Scientist: The target is small ribosomal subunit protein uS8 from Holosporaceae: MNDIVSDTLARIRNAYLVGKEVVVVQKSKFVKSILEVMKSEGFIADIEESDRSMNVTLKYDIKGVPVIRGMKRISKSSRRFYVQSKDLKNMRRKRFALSVISTPNGVLSDIKAYAQGVGGELVCEVY

The starting nanobody, numbered sequentially along its chain, is: QVQLQESGGGLVQAGGSLRLSCAASGNIDYFDIMGWYRQAPGKEREFVAAITDDGDTVYADSVKGRFTISRDNAKNTVYLQMNSLKPEDTAVYYCASGIGYYWGQGTQVTVSS

This is the structural model for those sequences.
């Protein structure tokens, strides 16, 4: 396994499946940027850094149901996937998902990337 | 919309085996992970197993080594092979897509001693 983003998403998904409160993932500046977008969009509750890892606090509704329904890794080192800003305009409505975009302005949500007029690498979708 | 149809439930003696199937149809965006939950009478629904579209699997500790999840992506069908069944495996088994977002109606599994 040579894709730290895919590993992180799988750990979070598996933790939600079994109902864990906190999941430990590898520390990475890129991964942290992705998780910050997810946090700002309400898909996770918190991120706490340590020396070599991050503790991700998962988020459930008042009935104990995970707020995340699924996640997909889209662009990989073996197969990159890029989007233009114009492609982002209605992406949330069409897919009912957060798209996380790596742009020249940083890692952004689909809505923020569209508002800034930037496109980039479509890293993952969260729904 | 997503529709999930379970089959393969029934009555089996302890130590026996049973294979559940779940046929999925509808919006394929929700088929990237599929799995099984179960609910015994008077208890909360609990996770059993899940499998991604690229074959990664997750099992509850209570079923590891006894249950095997698999899928046929061409048919959008997920299978649960249940071996070495115990009376405590008695439950209604629900197929699910996503992280428990869509559910089937369930199939009864009863394991007699």
């Amino acid at each position: 396994m040579n894709d730290i983003v895919s590993d992180t998403l799988a750990r979070i998904r598996n933790a939600y499946l079994v109902g864990k409160e906190v999941v430990v993932v590898q520390k990475s500046k890129f991964v942290k940027s992705i998780l910050e977008v997810m946090k700002s969009e309400g898909f996770i509750a918190d991120i706490e850094e340590s020396d070599r890892s991050m503790n991700v606090t998962l988020k459930y509704d008042i009935k104990g149901v995970p707020v995340i329904r699924g996640m997909k890794r889209i662009s990989k080192s073996s197969r990159r996937f890029y989007v233009q800003s114009k492609d982002l305009k209605n992406m949330r409505r069409k897919r009912f998902a957060l798209s996380v975009i790596s742009t020249p302005n940083g890692v952004l949500s689909d809505i923020k990337a569209y508002a800034q007029g930037v496109g980039g690498e479509l890293v993952c979708e969260v729904y | 919309q997503v529709q999930l149809q379970e089959s393969g439930g029934g009555l089996v003696q302890a130590g026996g085996s049973l294979r559940l199937s779940c046929a999925a149809s509808g919006n394929i965006d929700y088929f990237d992970i599929m799995g099984w939950y179960r609910q015994a009478p008077g208890k909360e629904r609990e996770f059993v197993a899940a499998i991604t579209d690229d074959g990664d699997t997750v099992y509850a500790d209570s079923v590891k080594g006894r249950f095997t999840i698999s899928r046929d992506n061409a048919k959008n069908t997920v299978y649960l092979q249940m071996n070495s069944l115990k009376p405590e495996d008695t439950a209604v088994y629900y197929c699910a897509s996503g992280i428990g977002y869509y559910w089937g109606q369930g199939t009864q599994v009863t394991v007699s001693s």

All structures and outcomes here are computed predictions, with no binding measured.

How does Ile99Leu in the binder's CDR3 look for binding?

Colleague: Promising: predicted binding improves. Isoleucine touches target Arg13, Tyr16, Leu17, Pro66, Arg69 and Gly70, with a backbone hydrogen bond to Arg69. Leucine settles against Leu17, Ile68 and Arg69, while binder Tyr30 gains contact with Arg69. Leucine's shape may fit better, and it enters the working design.

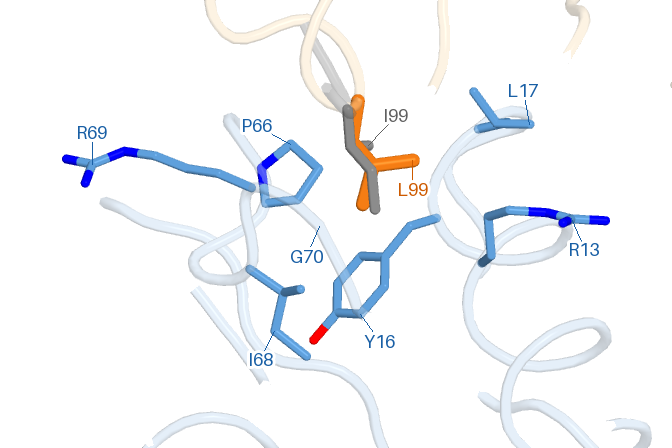
Ile99Leu near target Leu17, Ile68 and Arg69, with the old side chain gray, the new orange and target residues blue. Here and below, any dashes link polar atoms that lie close in one sampled model; the discussion ignores those that don't recur across predictions.

Scientist: Would Tyr101Ala in CDR3 hurt how this binder sticks?

Colleague: No, the prediction shows no real effect. Alanine still touches target Arg69, and binder Tyr30 takes over hydrogen bonding to it, perhaps compensating. Binder Asp29 loses its backbone hydrogen bond to target Tyr127. The working design keeps tyrosine.

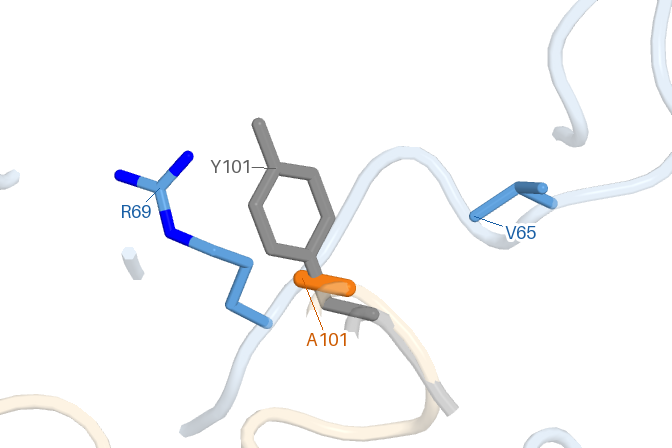
Tyr101Ala beside target Val65 and Arg69.

Scientist: Could you help me understand how Gly98Leu+Leu99Gly in CDR3 affects recognition?

Colleague: Predicted recognition suffers badly. Binder Gly98 originally grazes target Ile68 and Arg69, while Leu99 rests against both and target Leu17. The variant cannot be placed reliably, so crowding at 98 and lost hydrophobic contact at 99 are only guesses.

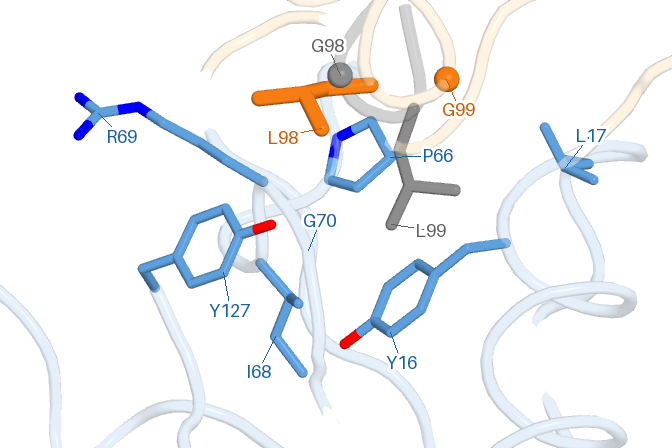
Gly98Leu+Leu99Gly overlaid on the earlier pose, near target Leu17, Ile68 and Arg69.

Scientist: How does Gly98Glu look?

Colleague: Very poor; predicted binding deteriorates sharply, and no dependable arrangement emerges. The loop may need glycine's small size or backbone freedom beside target Arg69, however attractive an opposite charge seems.

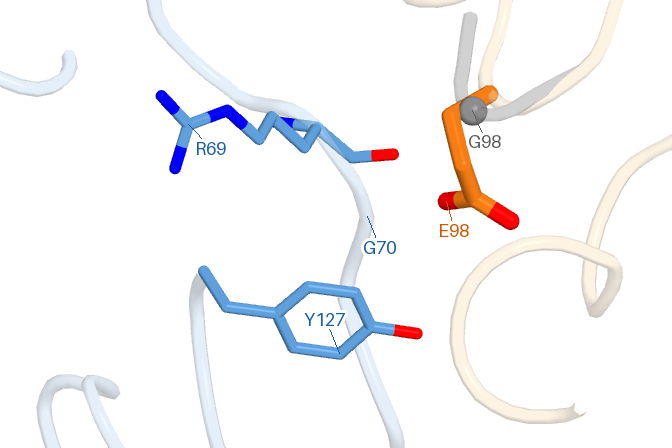
Gly98Glu overlaid on the earlier pose, near target Arg69, Gly70 and Tyr127.

Scientist: Would Asp32Gly in CDR1 hurt binding?

Colleague: No, little change is expected. Aspartate's salt bridge to target Lys72 and hydrogen bond to Tyr127 give way to a faint touch on Tyr127, and binder Asp29 loses its backbone bond there. Those bonds seem dispensable, though the working design keeps Asp32.

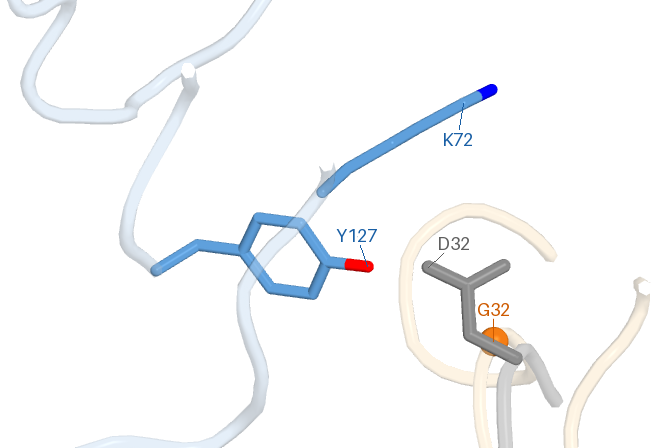
Asp32Gly beside target Lys72 and Tyr127.

Scientist: I wonder what Asp32Asn+Tyr101Asp does to recognition.

Colleague: It suffers greatly in the prediction. Binder Asp32 originally bonds with target Lys72 and Tyr127, and binder Tyr101 with target Arg69. Without a trustworthy structure, I cannot say what replaces those bonds, and neither substitution can be blamed alone.

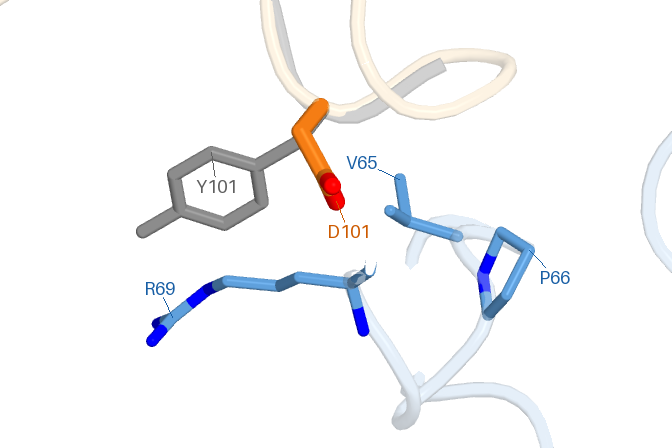
Tyr101Asp overlaid on the earlier pose, near target Val65, Pro66 and Arg69.

Scientist: How does Asp32Val look for binding?

Colleague: Poor; computed binding falls steeply, leaving the binder's placement uncertain. Losing the bonds to target Lys72 and Tyr127 is not explanation enough, since glycine loses them too. Perhaps this loop cannot accommodate a branched, hydrophobic side chain here.

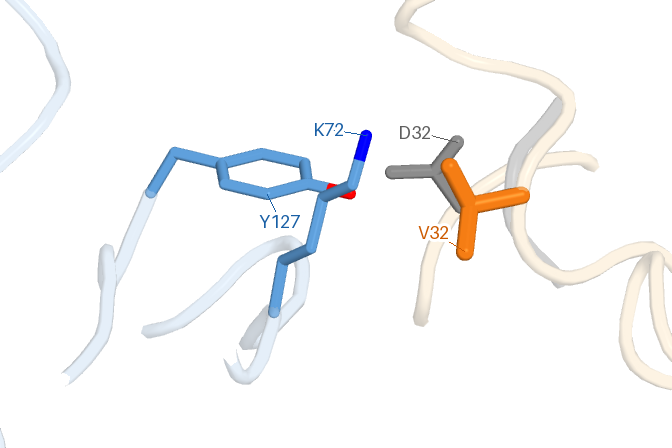
Asp32Val beside target Lys72 and Tyr127.

Scientist: Would Val58Leu in CDR2 weaken the binder's hold?

Colleague: No, it is predicted to help, actually. Both residues lie against Asn14 and Leu17 on a target helix, but the longer leucine may fit more snugly. Binder Asp53 also gains a salt bridge to target Lys72. Leu58 joins the working design.

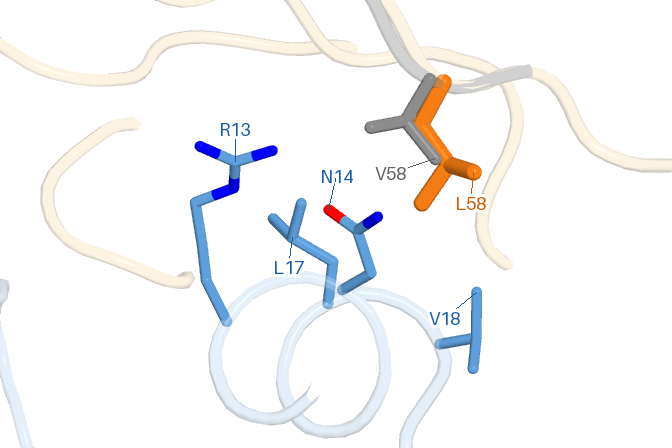
Val58Leu beside target Arg13, Asn14, Leu17 and Val18.

Scientist: Can you explain the effect of Tyr30Phe, in CDR1, on recognition?

Colleague: Modelled recognition looks essentially the same. The ring keeps contact with target Arg69 and adds Tyr127, while binder Asp53 loses its bridge to target Lys72. The hydroxyl appears unnecessary, but the substitution is not carried forward.

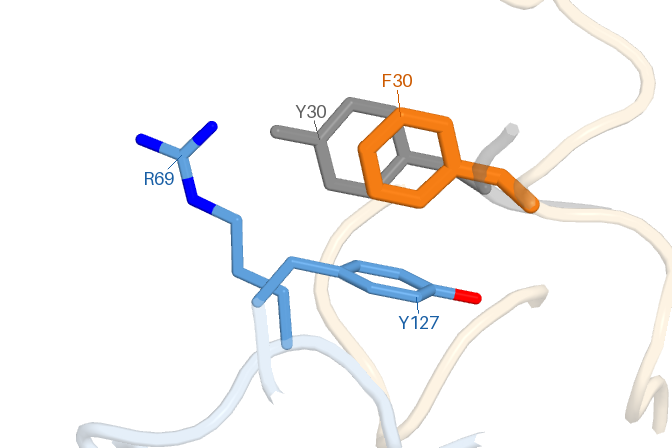
Tyr30Phe beside target Arg69 and Tyr127.

Scientist: How does Leu58Ile look?

Colleague: Poor; predicted binding deteriorates. Isoleucine touches target Asn14 but no longer Leu17, and binder Asp56 loses its salt bridge to target Arg13. Like valine, isoleucine branches close to the backbone, which may suit this helix surface less well.

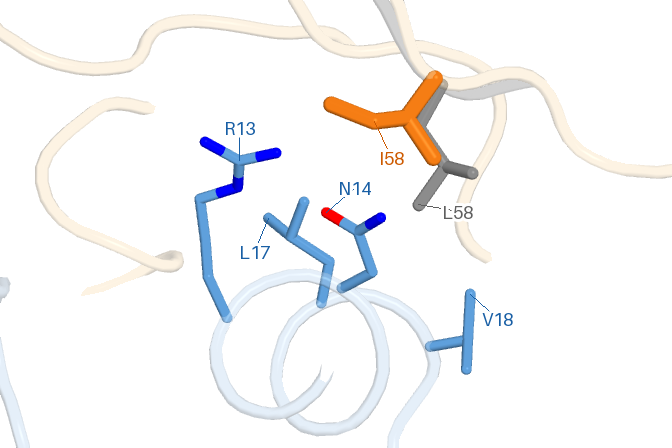
Leu58Ile beside target Arg13, Asn14, Leu17 and Val18.

Scientist: Would going back with Leu99Ile hurt?

Colleague: No, no real effect is expected. Leucine now touches target Tyr16, Leu17, Ile68 and Arg69. Isoleucine adds Arg13, Pro66, Gly70 and the backbone bond to Arg69, but binder Ala50 and Thr52 lose contact with target Leu17 and Arg13, respectively. Leucine stays, although its earlier advantage may depend on the surrounding sequence.

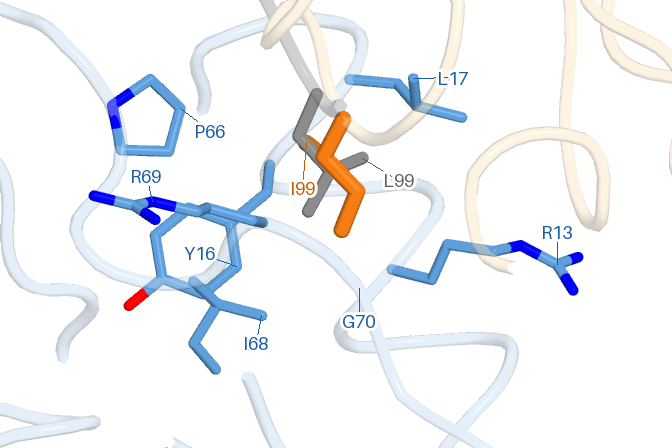
Leu99Ile among target Tyr16, Leu17, Pro66, Ile68 and Arg69.

Scientist: I wonder how Asp29Glu+Ile33Trp, both in CDR1, affects recognition.

Colleague: Predicted recognition suffers severely. Binder residue 29 trades a light touch on target Tyr127 for one on Arg95. At 33, isoleucine lies against target Arg13 and Leu17, whereas tryptophan keeps only Leu17, and binder Asp56 loses its salt bridge to Arg13. The bulky ring may disturb the fit around that arginine, but the two substitutions cannot be separated here.

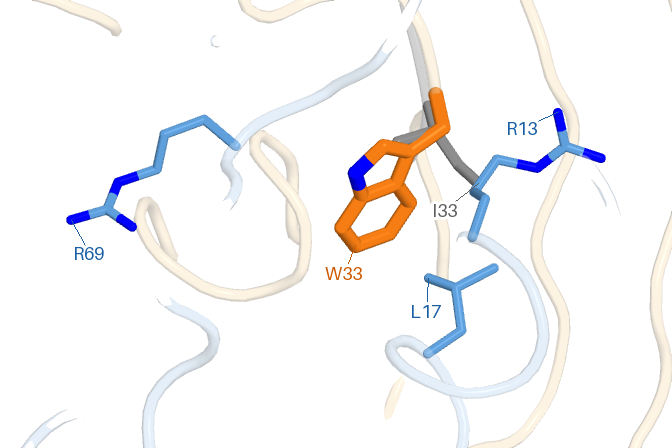
Ile33Trp beside target Arg13, Leu17 and Arg69.

Scientist: How does Leu99Phe look for binding?

Colleague: Unremarkable, with predicted binding about unchanged. The ring keeps leucine's contacts and also reaches target Arg13, Pro66 and Gly70. This patch seems to accept several hydrophobic shapes without rewarding extra bulk, so Leu99 remains.

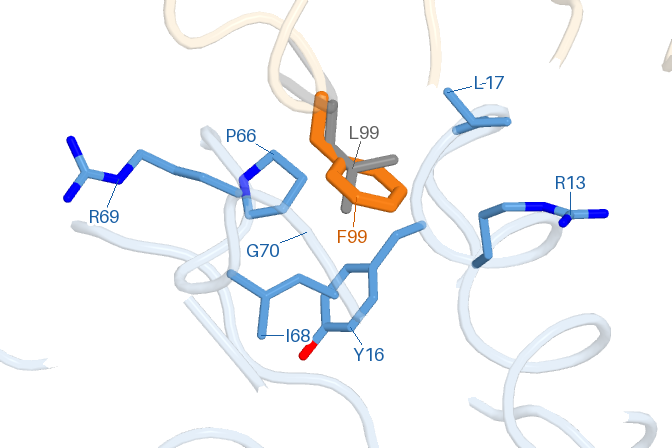
Leu99Phe among target Arg13, Tyr16, Leu17, Pro66, Ile68 and Arg69.

Scientist: Would Ile33Thr+Tyr101Ala hurt how the binder sticks to the target?

Colleague: No, it is expected to help, and both substitutions enter the working design. Threonine meets target Arg13 and Leu17 as isoleucine does, and alanine keeps tyrosine's contact with target Arg69, so the contacts do not explain the gain. Tyr101Ala alone makes little difference in an earlier design, but no variant isolates Ile33Thr, so the credit goes to the pair.

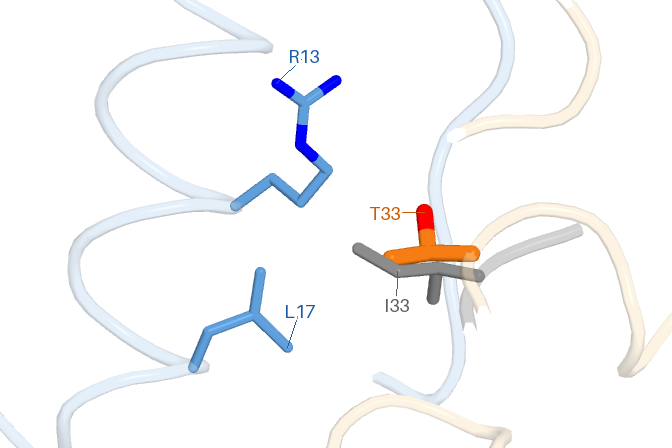
Ile33Thr beside target Arg13 and Leu17.

Scientist: Could you help me understand the effect of Gly98Val on recognition?

Colleague: Computed recognition drops sharply. Glycine just brushes target Ile68 and Arg69, and with valine no reliable complex appears. That again suggests little room for a side chain, or a backbone shape that favors glycine.

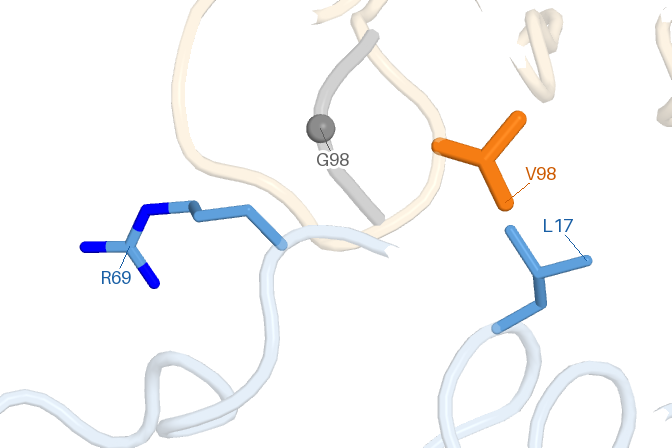
Gly98Val overlaid on the earlier pose, near target Leu17 and Arg69.

Scientist: How does Gly98Glu+Leu99Phe look for binding?

Colleague: Poor; modelled binding deteriorates. Glutamate rests against target Arg69 without forming a salt bridge, and phenylalanine adds target Arg13, Tyr16 and Pro66 to leucine's contacts. However, binder Asp29 loses its backbone bond to target Tyr127, and binder Tyr30 loses touch with Arg69, perhaps because the added bulk displaces CDR1. The drop is milder than with Gly98Glu alone, but the working design also differs, so phenylalanine need not be the reason.

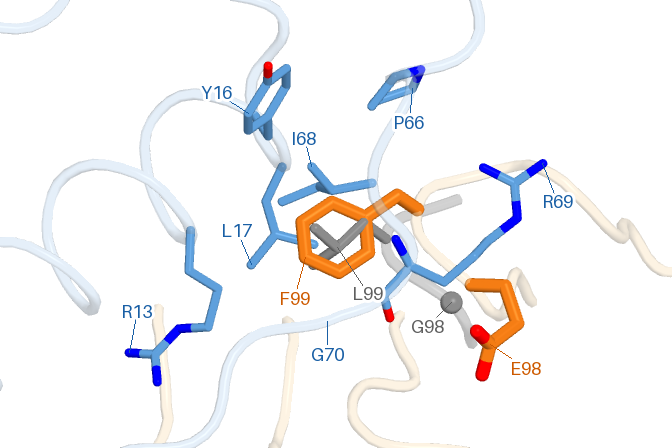
Gly98Glu+Leu99Phe among target Arg13, Tyr16, Leu17, Ile68 and Arg69.

Scientist: Would Thr33Asp weaken the binder's hold?

Colleague: Yes, it is predicted to hurt a great deal. Aspartate keeps threonine's contact with target Arg13 but loses Leu17. Binder Asp56 loses its salt bridge to Arg13, and binder Asp29 its backbone bond to target Tyr127. A new hydrogen bond from binder Tyr102 to target Arg69 does not appear to compensate. A charge may be poorly tolerated beside the target's hydrophobic Leu17, and Thr33 stays.

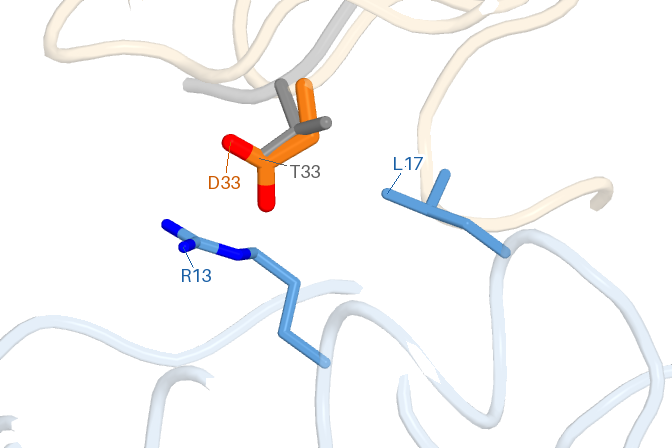
Thr33Asp beside target Arg13 and Leu17.

Scientist: Which design comes out best overall?

Colleague: The one carrying Ile33Thr+Val58Leu+Ile99Leu+Tyr101Ala. It is predicted to bind far better than the starting nanobody, with moderate confidence in its modelled interface. Its sequence is: QVQLQESGGGLVQAGGSLRLSCAASGNIDYFDTMGWYRQAPGKEREFVAAITDDGDTLYADSVKGRFTISRDNAKNTVYLQMNSLKPEDTAVYYCASGLGAYWGQGTQVTVSS

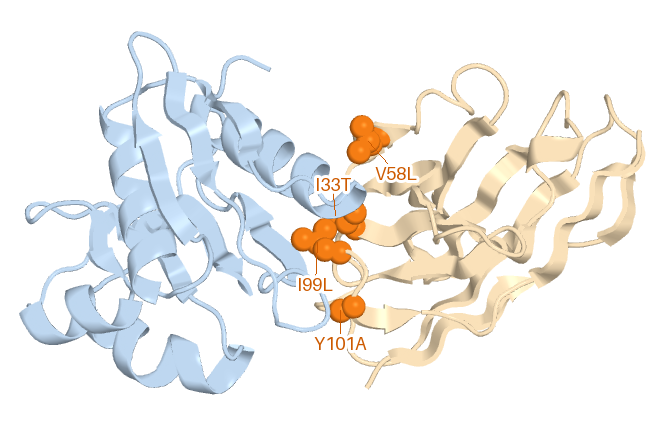
The whole final complex, with the target pale blue, the binder pale orange and the side chains that differ from the start as orange spheres.

Scientist: So what does this target want from a binder?

Colleague: The predictions favor covering target Leu17, here with binder Thr33, Phe47, Ala50, Leu58 and Leu99, while binder Tyr37 hydrogen bonds to its backbone. Binder Asp56 forms a salt bridge with target Arg13, and variants that lose it fare worse. Binder Tyr30, Leu99 and Ala101 lie against target Arg69, and binder Asp29 bonds with target Arg95 and Tyr127.

Among the binder's side chains, they favor leucine over valine or isoleucine at 58, glycine at 98, and a sizeable hydrophobic residue at 99, where leucine, isoleucine and phenylalanine all serve. Position 33 seems to suit a compact, uncharged residue, best as threonine paired with alanine at 101. Position 30 accepts tyrosine or phenylalanine, and 32 accepts aspartate or glycine.

They argue against leucine, valine or glutamate at 98, valine at 32 and aspartate at 33, as well as the pairs Asp29Glu+Ile33Trp and Asp32Asn+Tyr101Asp. Simply adding contacts, or placing an acid near one of the target's arginines, is not enough to improve predicted binding.